# Mutating a minibinder against a bacterial DUF86 domain-containing protein

Target sequence: MLPSLKNDLMYLLNILECIEKIILYSADCAGAEDFFEKNEQMNFNATLNLLTNIGENVGKISKELKQIYSDVDWSLIKSFRNRVVHDYINIDTFMVFDIITNDLKMLRGTIMNIVGIELDKGSFDTEEYEVAKKSFYYRHIKFN

Starting binder sequence: DDDDDDDGGSVAAAVRRAIAIVARILERLAIFLYNQAQNNGGEQAEFYRSLAERTLSVLEEVVQ

Computed backbone of the complex, before any changes:
């Protein structure tokens, strides 16, 4: 009955791994410009891809776990694409740095909470979770 | 932690919060990427534009 919820654990762990990698890649940076330039932009460019990967995994989460998602005005998003060309936008790496220093911490806490609740309910398989904790694939996740 | 037995409301609220955070991240990322595409040329501009389009596509999936 709940194979889609079983896949949800993997998507959530994938998100956590992406977050921890970004934190690692931005460690020891004095600020946004330092992060942008670090390692010939390799860390910054990897972070851009990891942020998109987070989104892809959220998009794969089952309808059962997502519940109630109907209030988004899609016309604003279509208009957004057209307006981005003309918007005043500070060209600055501060926007990306703000995401990784503030938004990712909140997201990490939220994802960890979901995992914990679903494990306590038995919706997520505890044995599968324990196997994941030993996986090289999730080695950056700080499991509690 | 024992207070987590109310799983219907608490889980749904946590999932909505995660989706909202990710949507904000993707929206801000797309803005950054399109701006970089306009301010760079050649292959670098194409890299930013391609990733911007992918980011918007993902955002559309996330908010559906």
């Amino acid at each position: 009955m709940l194979p889609s919820l079983k896949n949800d654990l993997m998507y959530l762990l994938n998100i956590l791994e992406c977050i921890e990698k970004i934190i690692l890649y931005s460690a020891d940076c004095a600020g946004a410009e330092d992060f942008f330039e670090k390692n010939e932009q390799m860390n910054f460019n990897a972070t851009l891809n990891l942020l998109t990967n987070i989104g892809e995994n959220v998009g794969k989460i089952s309808k059962e776990l997502k519940q109630i998602y109907s209030d988004v005005d899609w016309s604003l998003i279509k208009s957004f694409r057209n307006r981005v060309v003309h918007d005043y936008i500070n060209i600055d790496t501060f926007m990306v740095f703000d995401i990784i220093t503030n938004d990712l911490k909140m997201l990490r806490g939220t994802i960890m909470n979901i995992v914990g609740i679903e494990l306590d309910k038995g919706s997520f398989d505890t044995e599968e979770y324990e196997v994941a904790k030993k996986s090289f694939y999730y080695r950056h996740i700080k499991f509690n | 932690d024992d207070d987590d037995d109310d799983d219907g409301g608490s889980v749904a609220a946590a999932v909505r919060r995660a989706i909202a955070i990710v949507a904000r991240i993707l929206e801000r990322l797309a803005i950054f990427l399109y701006n970089q595409a306009q301010n760079n040329g050649g292959e670098q501009a194409e890299f930013y534009r391609s990733l911007a389009e992918r980011t918007l596509s993902v955002l559309e999936e996330v908010v559906q």

All structures and outcomes here are computed predictions of the interface, and none has been measured.

## E to M at position 27

What happens when this glutamate in the binder's first helix becomes methionine?

Prediction: The mutant binds worse, so the starting design remains the baseline. Both side chains lie against target F80, and methionine finds no new partner. The lost negative charge may matter, since target R81 and R83 are close by.

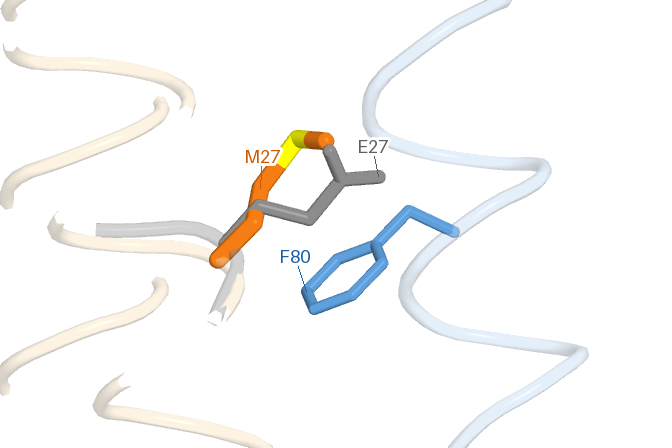
E to M at position 27 beside target F80, with the old side chain gray, the new one orange and target residues blue, as in all the close-ups. Each close-up shows one of several predicted models, with close polar atoms joined by dashes; only those that persist from model to model count as bonds in the text.

## D to F at position 7

How does phenylalanine fare in the binder's acidic opening loop?

Prediction: Binding is expected to weaken, and the baseline stays. Binder D7 rests against target K121, whereas phenylalanine only grazes target T110 and I117. The mutation seems to give up a favorable pairing of charges without burying the ring.

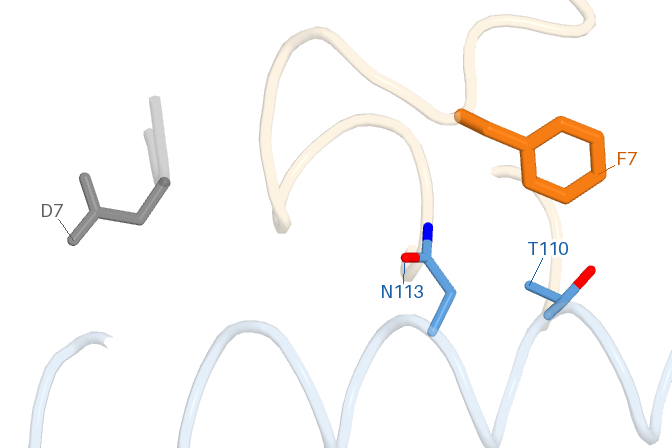
D to F at position 7 with target T110 and N113, the old binder overlaid on the new pose.

## E to Q at position 61

What does neutralizing this glutamate in the second helix do?

Prediction: The mutant comes out behind and is dropped. Binder E61 has no lasting contact with the target, and glutamine just brushes target G59. Elsewhere, binder Y34 leaves target V84 and binder L56 leaves target F80. These losses may contribute, but the local contacts do not explain the result.

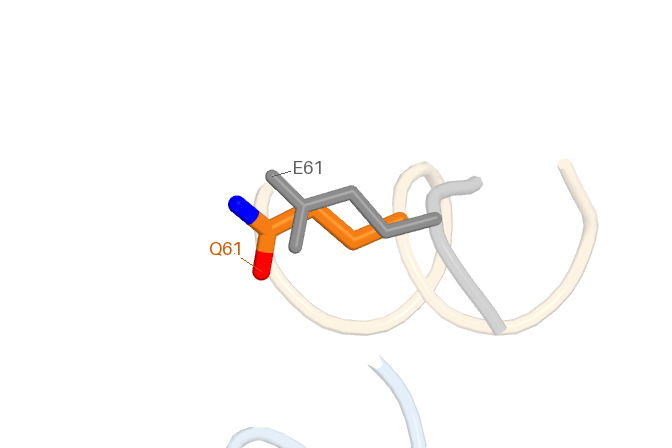
E to Q at position 61, with no target residue near enough to be drawn.

## V to L at position 63

Does a longer side chain near the end of the second helix make a difference?

Prediction: Affinity is about the same, so valine stays. Binder V63 touches target W74 and I77, while leucine keeps only I77. This end of the helix appears to tolerate either hydrophobic residue.

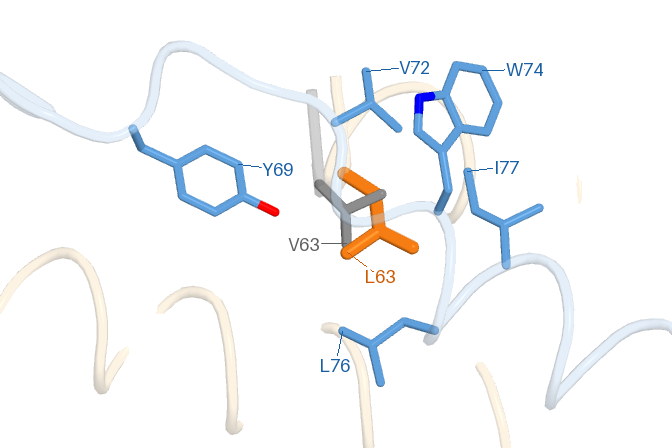
V to L at position 63 among target Y69, V72, W74, L76 and I77.

## I to A at position 19

What follows from shortening this isoleucine in the first helix?

Prediction: The mutant binds far worse and is discarded. Binder I19 leans on target K66, probably along the hydrocarbon part of the lysine. The alanine mutant cannot be placed reliably on the target, so its contacts are unknown. A large hydrophobic side chain may be needed to seat the helix.

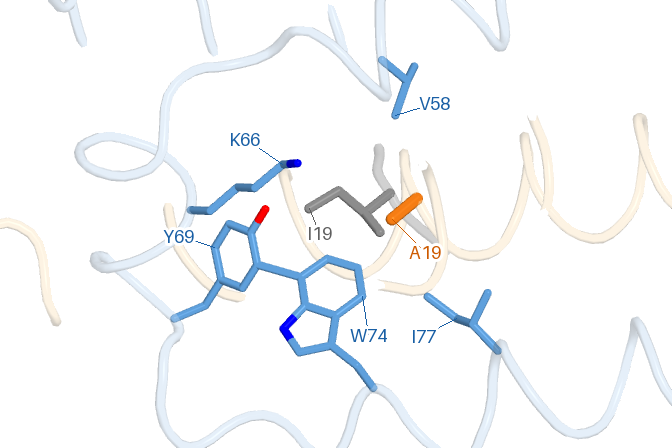
I to A at position 19 with target V58, K66, Y69, W74 and I77.

## V to A at position 58

How does the second helix respond when this valine is trimmed?

Prediction: Affinity increases, and this mutant becomes the baseline. Alanine meets target G55 and E56, as valine does. Binder L51 gains target N49 and T52, and binder E61 reaches target G59, although binder R24 loses its salt bridge to target D103 and binder V62 leaves target G55. Glycine leaves the target backbone exposed, so a small residue opposite it plausibly lets the helices settle closer.

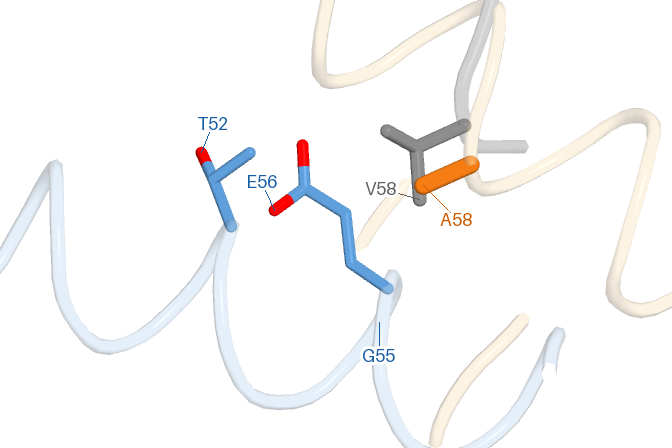
V to A at position 58 facing target T52, G55 and E56.

## R to F at position 17

What if an aromatic ring replaces this arginine in the first helix?

Prediction: The mutant comes out roughly level, and arginine is kept. Binder R17 only skims target M106 and T110. Phenylalanine sits more firmly on T110, but binder R28 loses its salt bridge to target D103, so gain and loss may cancel.

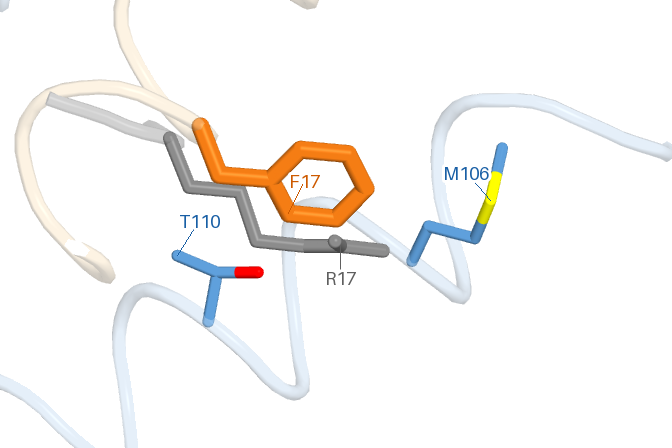
R to F at position 17 near target M106 and T110.

## F to W at position 47

What is the effect of enlarging this ring in the second helix?

Prediction: The mutation strengthens binding and joins A58 in the baseline. Binder F47 touches target N45, and tryptophan keeps that contact while extending to target L48. Covering more of the leucine's hydrophobic surface is the likely benefit.

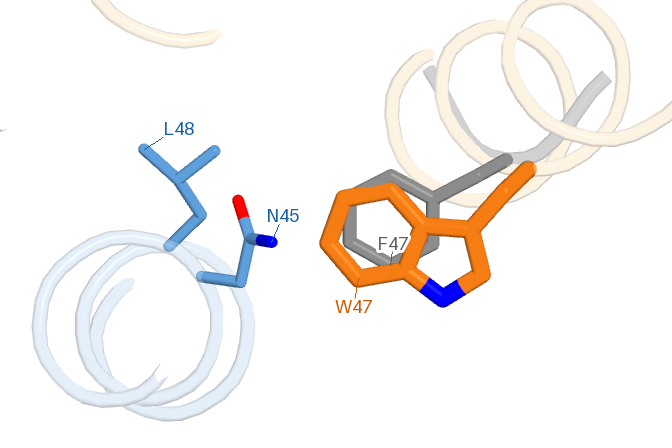
F to W at position 47 against target N45 and L48.

## V to F at position 11

How does a ring fare near the start of the first helix?

Prediction: Affinity decreases, so the baseline keeps valine. Binder V11 lies against target I117 and E118. Phenylalanine holds these and adds target L65, while binder A18 picks up target T110. The added contacts do not account for the decline, though the ring may be too bulky to fit comfortably.

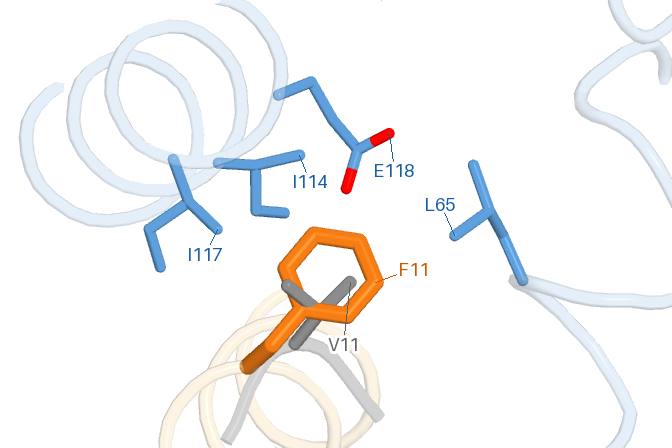
V to F at position 11 among target L65, I114, I117 and E118.

## A to V at position 58

What happens if valine returns, now that the binder carries W47?

Prediction: The mutant falls far behind, and alanine stays. Either residue contacts target G55 and E56. With valine, binder I21 gains target D103, but binder I31, L51 and L56 lose target I91, N49 and F80, respectively. The branched side chain may prop the helices apart, with effects well beyond its own position.

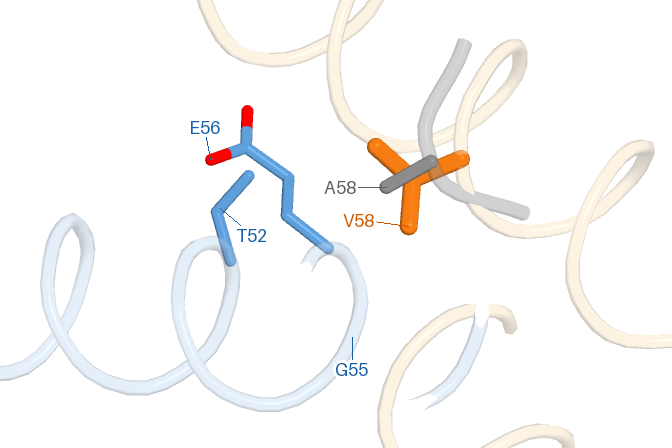
A to V at position 58 opposite target T52, G55 and E56.

## I to K at position 19

What does a long, positively charged side chain do here?

Prediction: Binding weakens sharply, and the mutation is not kept. Isoleucine's contact with target K66 disappears, and lysine makes only a glancing contact with target V58. Repulsion from K66 may contribute, but alanine also does poorly, so the shared cause is more likely the loss of isoleucine's hydrophobic packing.

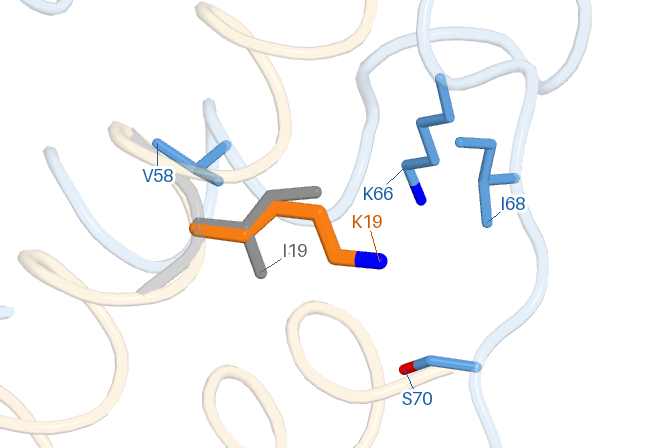
I to K at position 19 with target V58, K66, I68 and S70.

## A to Q at position 14

What comes of a longer, polar residue at this point in the first helix?

Prediction: The mutant binds better and takes over as the baseline, carrying Q14, W47 and A58. Alanine touches target I114, and glutamine reaches target N113 as well. Its length and amide group seem to suit a spot where a hydrophobic residue borders a polar one.

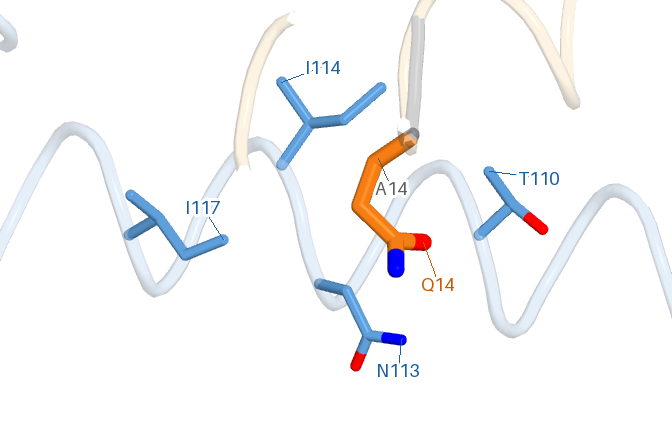
A to Q at position 14 beside target T110, N113, I114 and I117.

## V to L at position 22

How does one more carbon affect the middle of the first helix?

Prediction: Affinity drops steeply, leaving the baseline unchanged. Binder V22 nestles against target V58 and L107, while leucine trades L107 for target G55. Binder V15 and I19 both lose target K66, and binder E60 loses target W74. New contacts from binder V15, A18 and I21 to target Y69, T110 and D103, respectively, do not compensate. Leucine probably shifts the helix out of a snug fit.

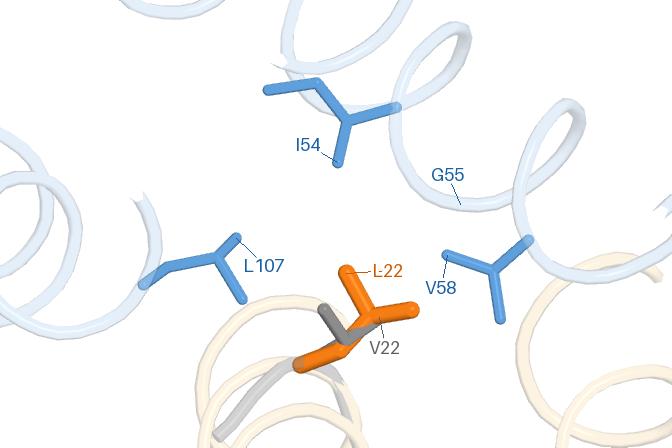
V to L at position 22 among target I54, G55, V58 and L107.

## A to D at position 58

What happens with a short acidic residue at this site?

Prediction: The mutation greatly weakens binding, so alanine is retained. Aspartate still meets target G55 and E56, putting like charges together. Binder N35 and R54 gain hydrogen bonds to the backbone of target I91 and to target T52, and binder I21 gains target D103. However, binder V15, Y34 and L51 lose target K66, V84 and N49, respectively. Together with valine, this suggests a site with little room, where negative charge may add a further cost.

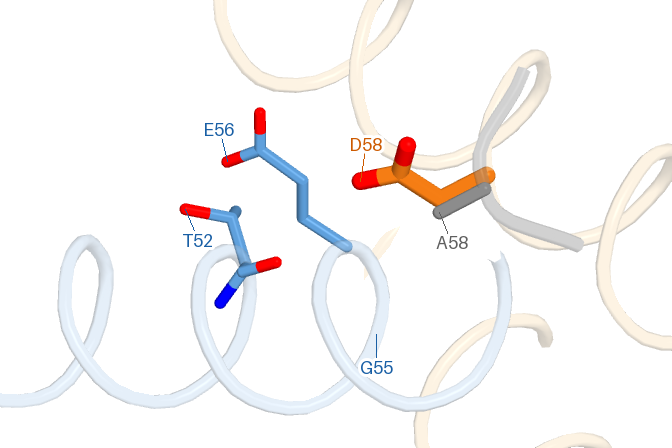
A to D at position 58 next to target T52, G55 and E56.

## I to A at position 31

What results from shortening this isoleucine late in the first helix?

Prediction: This mutant comes out ahead, and A31 enters the baseline. Isoleucine touches target F80, V84 and I91, while alanine keeps only F80. Binder V62 and V63 also lose target G55 and V72, respectively. These losses do not explain the improvement, though relief of crowding is one possibility.

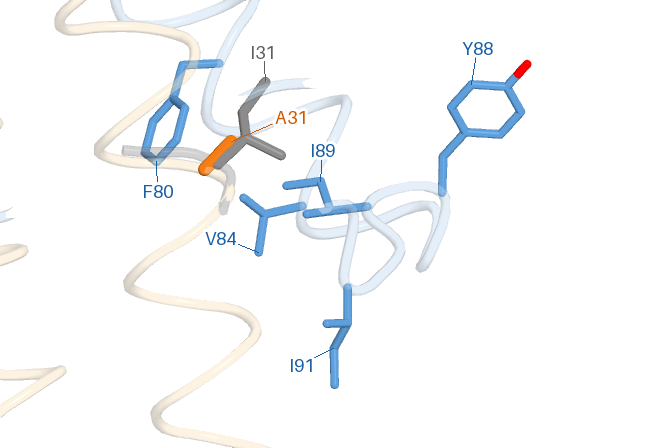
I to A at position 31 with target F80, V84, Y88, I89 and I91.

## E to Q at position 61, on the current baseline

How does this mutation fare alongside Q14, A31, W47 and A58?

Prediction: Binding is essentially unchanged, and glutamate stays. Binder E61 now rests on target G59. Glutamine does too, and adds a backbone hydrogen bond with target K66, without a clear benefit. The same mutation comes out behind in the starting design, so its effect appears to depend on the surrounding sequence.

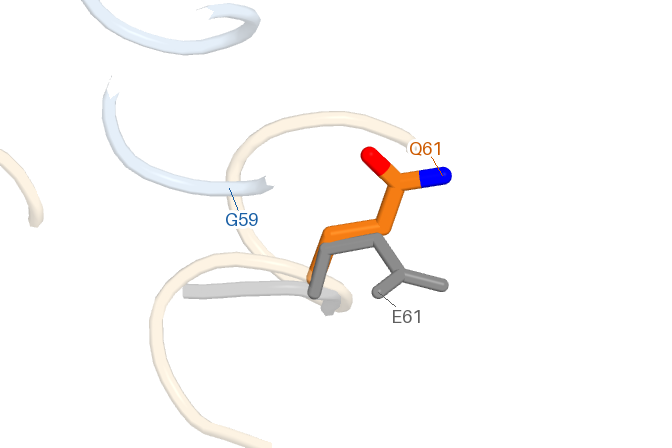
E to Q at position 61 near target G59.

## E to D at position 27

What if this acidic side chain is shortened but keeps its charge?

Prediction: The mutant binds about as well, and the baseline keeps glutamate. Binder E27 touches target F80 and, in this baseline, forms a salt bridge with target R83. Aspartate stays on F80 and pairs with target R81 instead. Given the earlier decline with methionine, charge seems to matter more than length.

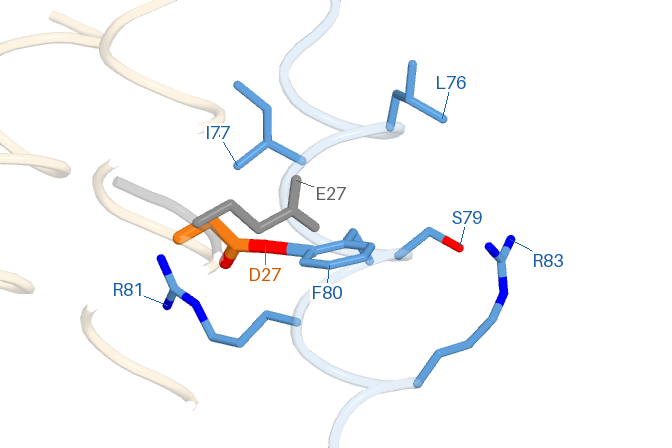
E to D at position 27 with target F80, R81 and R83 and their neighbors.

## V to L at position 63, on the current baseline

Does leucine behave differently in the updated binder?

Prediction: Affinity again holds about steady, and valine remains. Binder V63 now has no persistent target contact, whereas leucine reaches target W74 and I77. Neither comparison favors the longer residue, suggesting that packing at this edge contributes little.

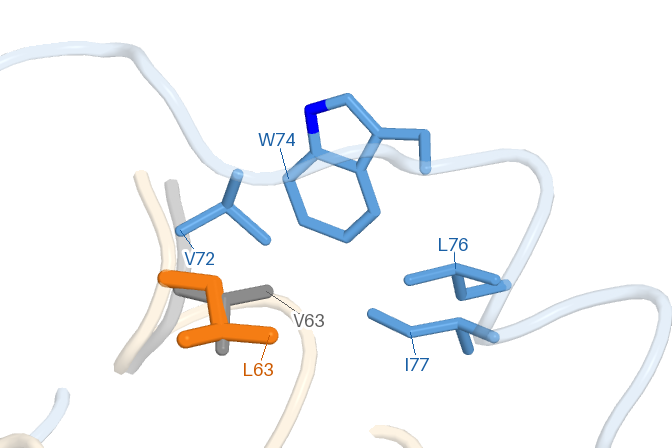
V to L at position 63 beside target V72, W74, L76 and I77.

## The final design

The best design overall carries A to Q at position 14, I to A at position 31, F to W at position 47 and V to A at position 58. It is predicted to bind far better than the start, and its interface is modelled with confidence.

Final binder sequence: DDDDDDDGGSVAAQVRRAIAIVARILERLAAFLYNQAQNNGGEQAEWYRSLAERTLSALEEVVQ

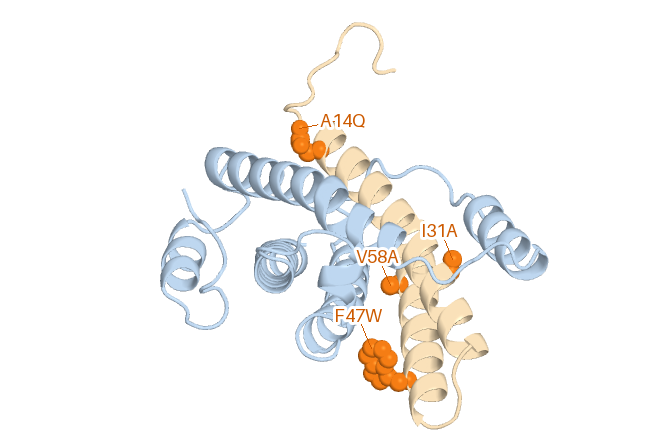
The whole final complex, with the target pale blue, the binder pale orange and the side chains that differ from the start as orange spheres.

## What this target wants from a binder

The predictions favor a closely fitted hydrophobic face on the first helix. Binder V11 meets target I114, I117 and E118, binder I19 leans on target K66, and binder V22 fits against target V58 and L107. Binder V15, I21, I25, L26, L29 and F32 extend this face in the model, although their individual importance is untested.

Polar residues are favored where they have matching partners. Binder Q14 hydrogen bonds to target N113, and an acid at binder position 27 pairs with target R81 or R83. Binder R24, R28 and R54, also untested, form modelled salt bridges with target D103, D98 and E56, with R28 reaching both aspartates.

Preferred size depends on the site. The predictions favor tryptophan at binder position 47, over target N45 and L48, but alanine at position 31, beside target F80, and at position 58, opposite target G55 and E56. Binder positions 17 and 63 tolerate the alternatives tried, and glutamine offers no advantage at 61.

The binder changes most strongly disfavored in the predictions are alanine or lysine at 19, leucine at 22, and valine or aspartate at 58. Phenylalanine at 7 or 11 and methionine at 27 are also predicted to weaken binding. Fit and charge appear to be better guides on this surface than added contact alone.